# An antibody Fv against 4a-hydroxytetrahydrobiopterin dehydratase

The target is 4a-hydroxytetrahydrobiopterin dehydratase from Haptophyta.

Target sequence: MPALPRWQLSEDNKLIRTRFVARDWAAAMRFFNGVSAIAEAEGHHPDLHLTNFREVSVELSTHAIGGLSLPDLVLAAKIDAIDVPLSAKWLKSPEGQPYASTPKTACPAAAD

Starting Fv, numbered sequentially along each chain: VH: QVQLQQSGPGLVKPSGTLSLTCAVSGASITSGLYWSWVRQSPGRGLEWIGGILLVGITHYSPSLKSRVTMSVDQPKNQFSLHLTSVTAADTAVYYCARSLLSDDYWGQGTLVTVSS VL: DIQLTQSPSSLSVSVGDRVTITCRASQAIDKYFAWYQQKPGKAPKLLLYAIDNLQSGVPSRFSGSGSGTDFTLTISSLQPEDFATYYCQHEFLTVFFGGGTKVEIK

Predicted structure:
């Protein structure tokens, strides 16, 4: 999606998700801690997935309405501002293009 | 700097269709998370009409959703409002906006009068 | 649907006064709550977003507070350029505005 290049809208338009391969386990865990701080401050919490020790997926939706709300878009923008070291091999793959082509500080609201 | 320029007729006959266009300059419309229409009539203050998320997902005010549609024309970098079956109660100043969190970009406003 | 009730509907005040405007939601709401200022013939201008975050370029005499159902805009010392109408707003799936509070010169 052009406004959120790292995020994909689900087929049913009910959620957005991003996926990346972190450099290592420690990078993935620091990313989750960054997401945790944002989610607590915003009062809105994403679904977080870690598989294969460094494969990260984040899903945003508003369960109470069964779809996307404005807070979901706000969190996506703030999550994109988190500086996370990524797998160099994954960044060169087609799947990594959305992350390779976007600057680290894409969020219009200033990070803390 | 993002700027929003409105266009469209200021006079609409009862039972007709109100149609307004918002031209976006200084950024691609696809770079905005949320684009909206808001109206203001004498004595009723500000009323949200609807919005477009991610240039494809529309949400409309519950009171208007049976009569309202919004669309994006990406080649022209514009988004539009259509409100059908208008009555005198739809007479208002109409604004387009890009507004979510700290976003605060508004069109100049268009007075639309519904009169025979 | 969430309804926002602003009070008072109007204030007659003097320069230098402390001004307090309240906004009450019909049910508990999250922090996606904003205050707008509007002058005649102009589009609304964002003052505060997410309850208490001051928009860039807005003077520090403006502040916001609240949680749950009760929210407040405060102007610590009213200036001549602050005579305007003020609206609260909540945004979630849909967007709701309060009815407005007109602040006018005494």
């Amino acid at each position: 999606m052009p406004a959120l290049p790292r995020w994909q809208l689900s087929e049913d338009n009910k959620l957005i998700r991003t996926r990346f391969v972190a450099r290592d386990w420690a990078a993935a865990m620091r990313f989750f801690n960054g997401v945790s701080a944002i989610a607590e401050a915003e009062g809105h919490h994403p679904d977080l997935h870690l598989t294969n020790f460094r494969e990260v997926s984040v899903e945003l939706s508003t369960h109470a309405i069964g779809g996307l709300s404005l807070p979901d878009l706000v969190l996506a923008a703030k999550i994109d501002a988190i500086d996370v070291p990524l797998s160099a091999k994954w960044l060169k793959s087609p799947e990594g293009q959305p992350y390779a082509s976007t600057p680290k500080t894409a969020c219009p609201a200033a990070a803390d | 700097q993002v700027q929003l320029q409105q266009s469209g007729p200021g006079l609409v006959k009862p039972s007709g269709t109100l149609s307004l266009t918002c031209a976006v300059s200084g950024a691609s419309i696809t770079s905005g998370l949320y684009w909206s229409w808001v109206r203001q009539s004498p004595g009723r203050g500000l009323e949200w009409i609807g919005g477009i998320l991610l240039v494809g997902i529309t949400h409309y005010s519950p009171s208007l959703k049976s009569r309202v549609t919004m669309s994006v024309d990406q080649p022209k970098n514009q988004f539009s409002l259509h409100l059908t079956s208008v009555t005198a109660a739809d007479t208002a100043v109409y604004y387009c906006a890009r507004s979510l969190l700290s976003d605060d970009y508004w069109g100049q406003g268009t007075l639309v009068t519904v009169s025979s | 649907d969430i309804q926002l009730t602003q009070s008072p509907s109007s204030l007659s005040v003097s320069v230098g006064d402390r001004v307090t405007i309240t906004c009450r939601a019909s049910q508990a709401i999250d922090k996606y709550f904003a205050w707008y200022q509007q002058k005649p013939g102009k589009a609304p201008k964002l003052l505060l977003y997410a309850i208490d975050n001051l928009q860039s370029g807005v003077p520090s005499r403006f502040s916001g507070s609240g949680s749950g159902t009760d929210f407040t805009l405060t102007i610590s010392s009213l200036q001549p350029e602050d005579f305007a109408t003020y609206y609260c707003q909540h945004e979630f799936l849909t967007v709701f505005f309060g009815g407005g509070t007109k602040v006018e010169i005494k």

All structures and binding effects described here are predicted by computation, not measured.

## The heavy-chain loops

The first trial, VH Thr30His in CDR-H1, is predicted to be neutral, so the starting design remains the template. Both residues rest against target Pro2 and form a backbone hydrogen bond with target Ala3. That bond needs no particular side chain, which probably explains the tolerance.

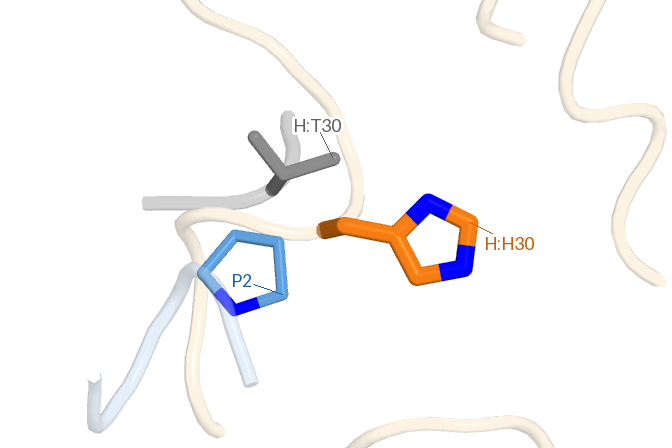
VH Thr30His beside target Pro2, with the old side chain in gray, the new one in orange and target residues in blue. In every panel, a dashed line is a polar contact in that particular model; the text counts only contacts that most of the models share.

VH Tyr34Ser, in the same loop, is predicted to weaken binding and is not kept. The tyrosine ring lies against target Leu70, whereas the serine variant cannot be placed reliably on the target. Serine is likely too small and polar to cover this leucine.

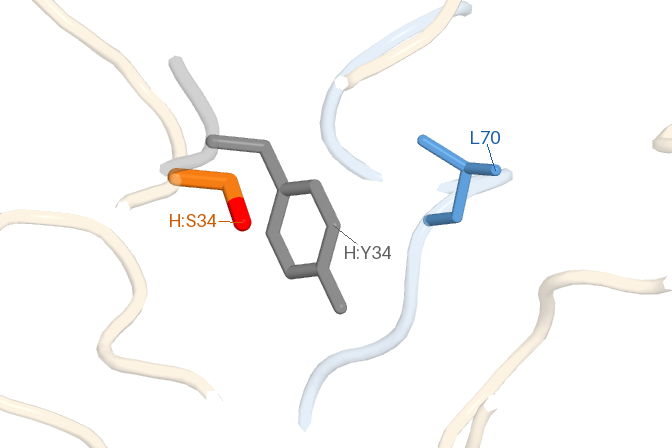
VH Tyr34Ser and target Leu70.

With VH Leu53Glu in CDR-H2, predicted affinity decreases, and the template is unchanged. Leucine makes hydrophobic contact with target Leu70 and Leu73; with glutamate, the binding geometry becomes uncertain. A carboxylate here would presumably shed water without finding a polar partner in return.

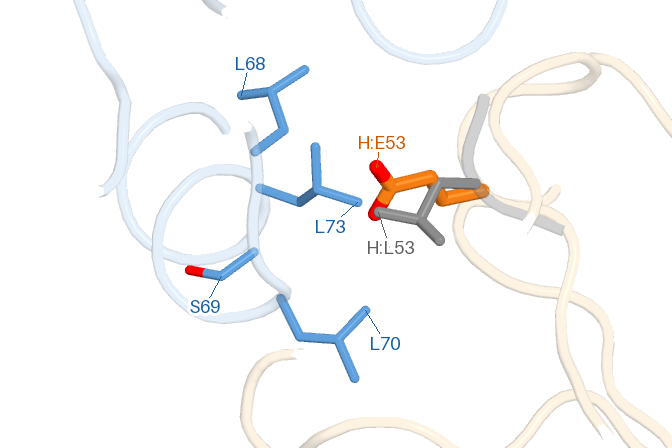
VH Leu53Glu overlaid on the template's pose, with target Leu68, Ser69, Leu70 and Leu73.

VH Leu101Glu in CDR-H3 is computed to be favorable, and this variant becomes the template. The leucine touches target Val74. Glutamate preserves that contact and adds a salt bridge to target Lys78, although it also comes near the negative charge of target Glu42. The ion pair apparently outweighs any repulsion.

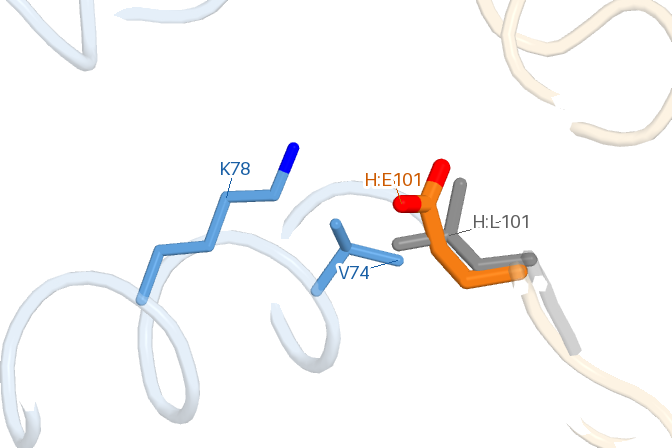
VH Leu101Glu with target Val74 and Lys78.

The VH Gly32Met variant, altered in CDR-H1, is expected to be a much weaker binder and is discarded. Glycine only grazes target Ala3, and methionine leaves the complex without a well-defined arrangement. The loop may lack room for a long side chain, or may need a backbone conformation that glycine adopts most easily.

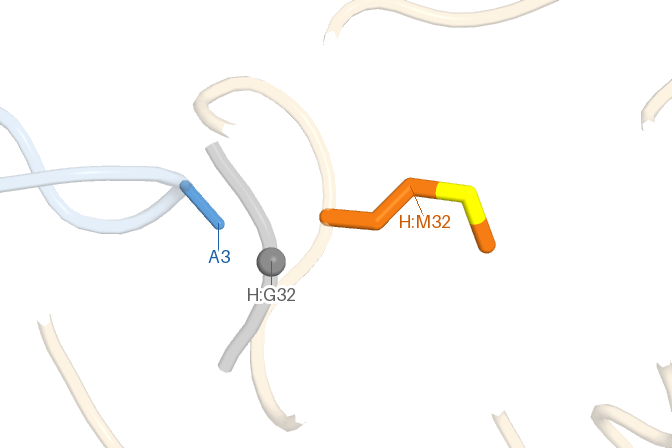
VH Gly32Met next to target Ala3.

## The light-chain loops

Predicted affinity is essentially unchanged by VL Tyr32Glu in CDR-L1, and tyrosine is retained. The tyrosine hydrogen-bonds to target Glu42 and lies against that residue, Pro71 and Val74, while glutamate keeps only the Pro71 contact. The contacts do not explain why this loss costs so little.

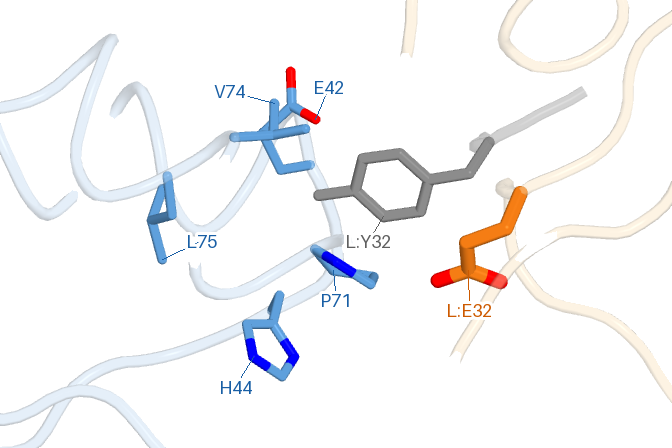
VL Tyr32Glu with target Glu42, His44, Pro71, Val74 and Leu75.

VL Phe92Tyr in CDR-L3 is predicted to be neutral and is not adopted. Either ring sits against target Thr62 and Pro71, and the backbone hydrogen bond to target Leu70 persists. The added hydroxyl seems to be accommodated without contributing anything.

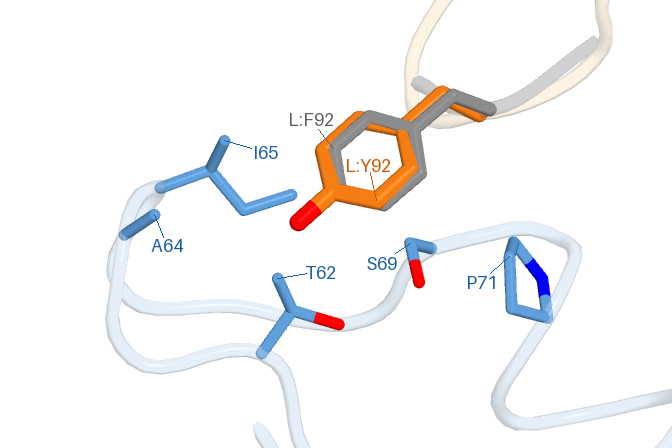
VL Phe92Tyr with target Thr62, Ala64, Ile65, Ser69 and Pro71.

## Around target Leu70

VH Leu53Tyr is computed to be unfavorable, so leucine stays. Tyrosine still reaches target Leu73 but gives up target Leu70, which also loses its contact with VL Glu91. Together with the glutamate result, this suggests that the site prefers a nonpolar side chain shaped to meet both target leucines.

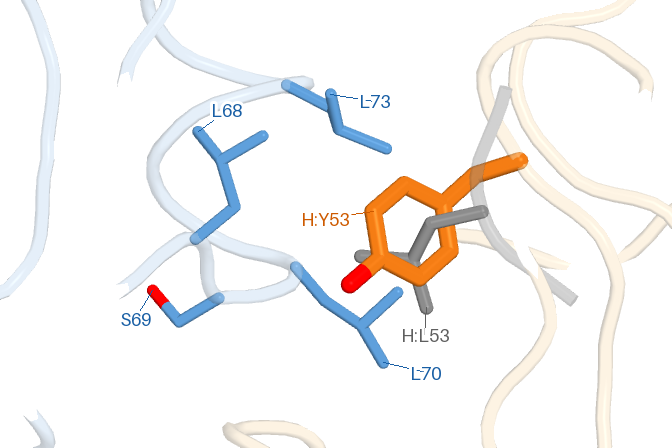
VH Leu53Tyr with target Leu68, Ser69, Leu70 and Leu73.

VL Val95Ile in CDR-L3 has no appreciable effect on predicted binding, and the template stands. The larger isoleucine turns a marginal approach to target Leu70 into full contact, but VL Glu91 no longer touches that residue. The gain and the loss may cancel.

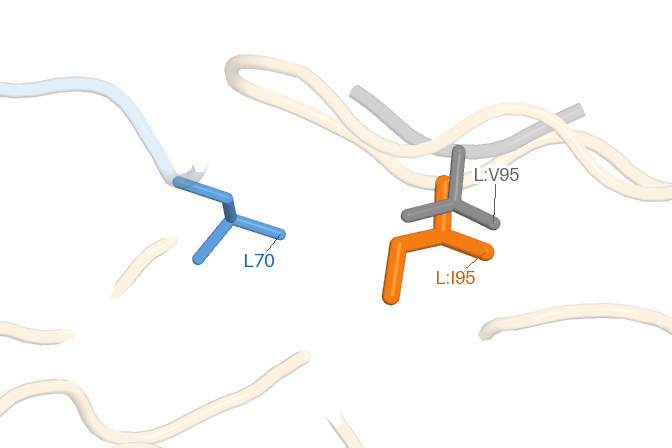
VL Val95Ile and target Leu70.

The next trial, VH Leu53Ile + VH Leu100Ile, is predicted to be deleterious, and neither mutation is kept. Each isoleucine retains the partners of the leucine it replaces: target Leu70 and Leu73 for position 53, and target Leu70 and Val74 for position 100 in CDR-H3. Elsewhere, VL Tyr32 stops packing against target Glu42. Branching closer to the backbone may spoil the fit, but the contacts say little about the cause, and the two mutations cannot be separated.

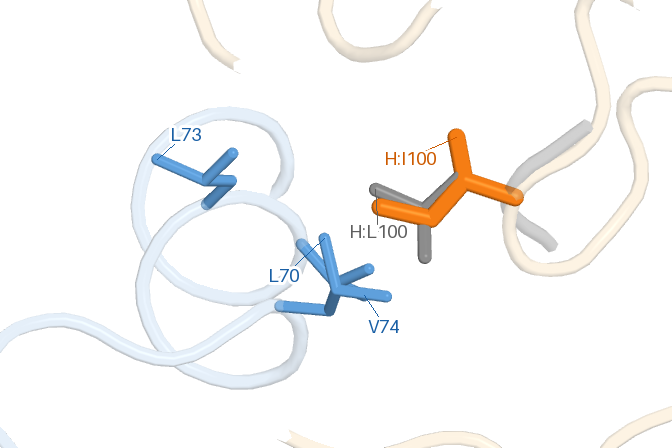
VH Leu100Ile with target Leu70, Leu73 and Val74.

For VH Leu53Phe + VH Leu100Gly, predicted affinity decreases sharply, and both leucines remain in the template. They normally share target Leu70, whereas the variant has no dependable docking arrangement. A ring could crowd position 53, and glycine removes the hydrophobic side chain at position 100; either or both may be responsible.

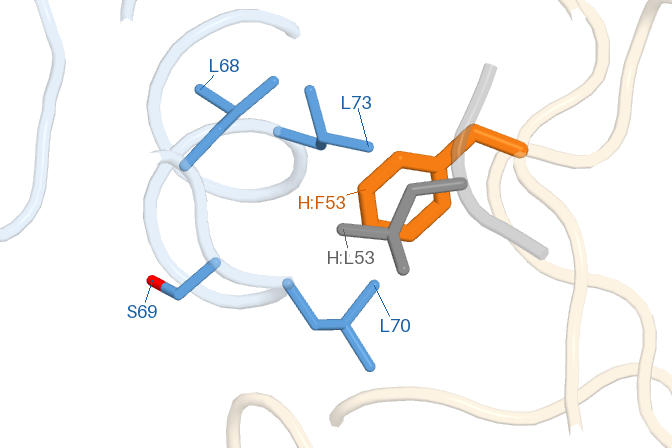
VH Leu53Phe with target Leu68, Ser69, Leu70 and Leu73.

## The target's N-terminal segment and nearby contacts

VH Leu54Met in CDR-H2 is predicted to strengthen binding and is carried forward in a new template. Leucine contacts target Met1 and Leu73, whereas methionine lies against target Ala3 and forms a backbone hydrogen bond with it. Neighboring VH Val55 now meets target Leu4, Ile16 and Leu73. Meanwhile, VH Thr30 loses its bond to target Ala3, VH Leu33 loses contact with that alanine, and VL Tyr32 no longer packs against target Glu42. The benefit plausibly comes from a local rearrangement that brings VH Val55 onto hydrophobic surface.

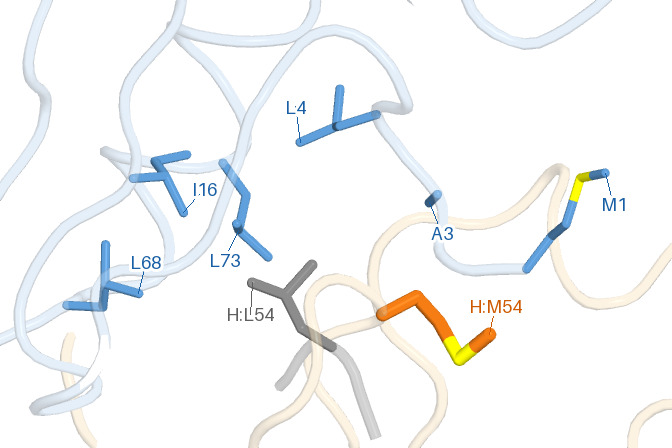
VH Leu54Met with target Met1, Ala3, Leu4, Ile16, Leu68 and Leu73.

VH Met54Phe is computed to be strongly unfavorable, and the template keeps methionine. The ring contacts target Met1, Leu4, Ile16 and Leu73, while VH Val55 loses its hold on the last three. The backbone bond to target Ala3 passes from position 54 back to VH Thr30. Phenylalanine thus appears to take over its neighbor's site, an exchange that does not by itself account for so large a drop.

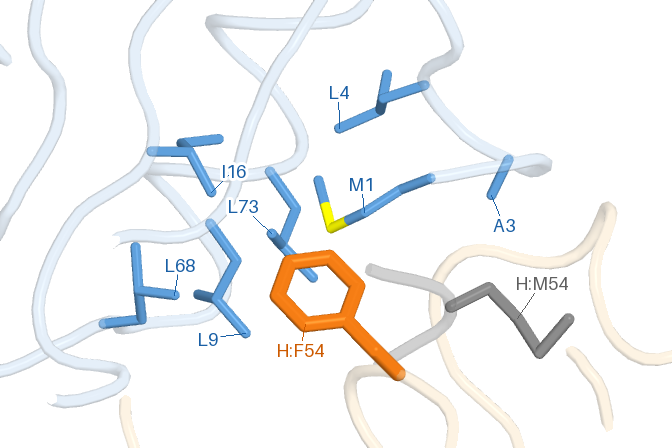
VH Met54Phe with target Met1, Ala3, Leu4, Leu9, Ile16, Leu68 and Leu73.

VH Leu33Val in CDR-H1 is predicted to weaken binding and is set aside. Valine keeps the leucine's contacts with target Leu4 and Leu73 and adds target Met1 and Ala3, but the Fv shifts on the target. VH Met54 gains target Leu4, Trp7 and Ile16 while losing its backbone bond to Ala3, and VH Val55 leaves target Leu4 and Ile16. The shorter side chain may let the interface settle into a poorer fit despite the new contacts.

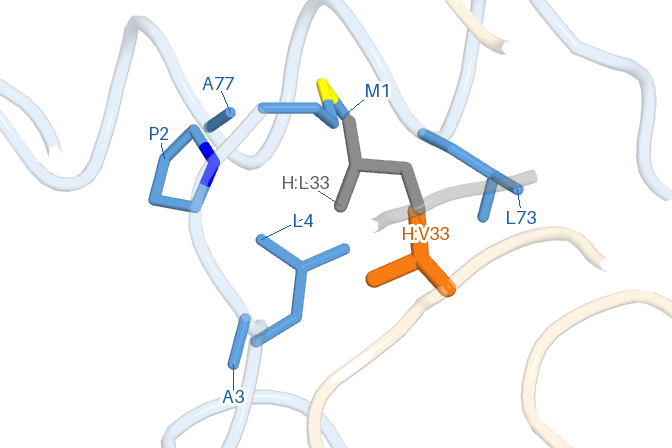
VH Leu33Val with target Met1, Pro2, Ala3, Leu4, Leu73 and Ala77.

The VH Met54Phe + VL Leu93Ser variant is expected to be a stronger binder and becomes the template. Phenylalanine contacts target Ala3, Leu4, Ile16 and Leu73, and the backbone bond to Ala3 again passes to VH Thr30. VH Val55 trades target Leu4 and Ile16 for Leu9, VH Leu33 loses target Leu73, and VL Tyr32 packs against target Glu42 once more. In CDR-L3, serine touches target Ile65 just as leucine did.

Comparison with VH Met54Phe alone shows that VL Ser93 reverses the predicted outcome when phenylalanine is present. The smaller residue might let the Fv seat itself differently, although its own contact offers no explanation. Serine is not tested without the phenylalanine, so its independent value is unknown.

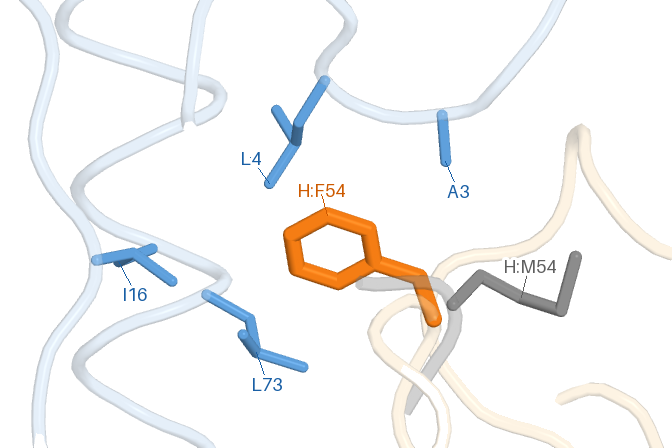
VH Met54Phe with target Ala3, Leu4, Ile16 and Leu73.

## The whole interface

The best design carries VH Leu54Phe + VH Leu101Glu + VL Leu93Ser. It is expected to be a much stronger binder than the starting Fv, and its interface is modelled with confidence.

Final Fv: VH: QVQLQQSGPGLVKPSGTLSLTCAVSGASITSGLYWSWVRQSPGRGLEWIGGILFVGITHYSPSLKSRVTMSVDQPKNQFSLHLTSVTAADTAVYYCARSLESDDYWGQGTLVTVSS VL: DIQLTQSPSSLSVSVGDRVTITCRASQAIDKYFAWYQQKPGKAPKLLLYAIDNLQSGVPSRFSGSGSGTDFTLTISSLQPEDFATYYCQHEFSTVFFGGGTKVEIK

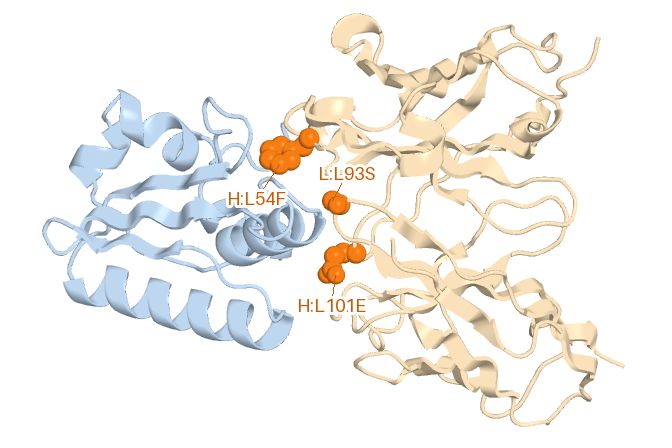
The final complex, with the target in pale blue, the Fv in pale orange and side chains that differ from the start as orange spheres.

The predictions favor close hydrophobic coverage of target Leu70, Leu73 and Val74, provided by tyrosine at VH 34 and leucines at VH 53 and VH 100, the last tested only in paired mutations. Beside this patch, they favor glutamate at VH 101, within reach of target Lys78. Toward the target's N terminus, they favor leucine at VH 33, glycine at VH 32, and either methionine at VH 54 or, better, phenylalanine there combined with serine at VL 93. Backbone hydrogen bonds to target Ala3 and Leu70 complete the interface, while VH 30 and VL 32, 92 and 95 tolerate the substitutions tried.

The changes to avoid, according to the predictions, are a charge or an aromatic ring at VH 53, smaller side chains at VH 33 and VH 34, bulk at VH 32, and phenylalanine at VH 54 while VL 93 is still leucine. Even exchanging both central leucines for isoleucine is computed to be unfavorable, which suggests that this surface selects for shape as well as hydrophobicity.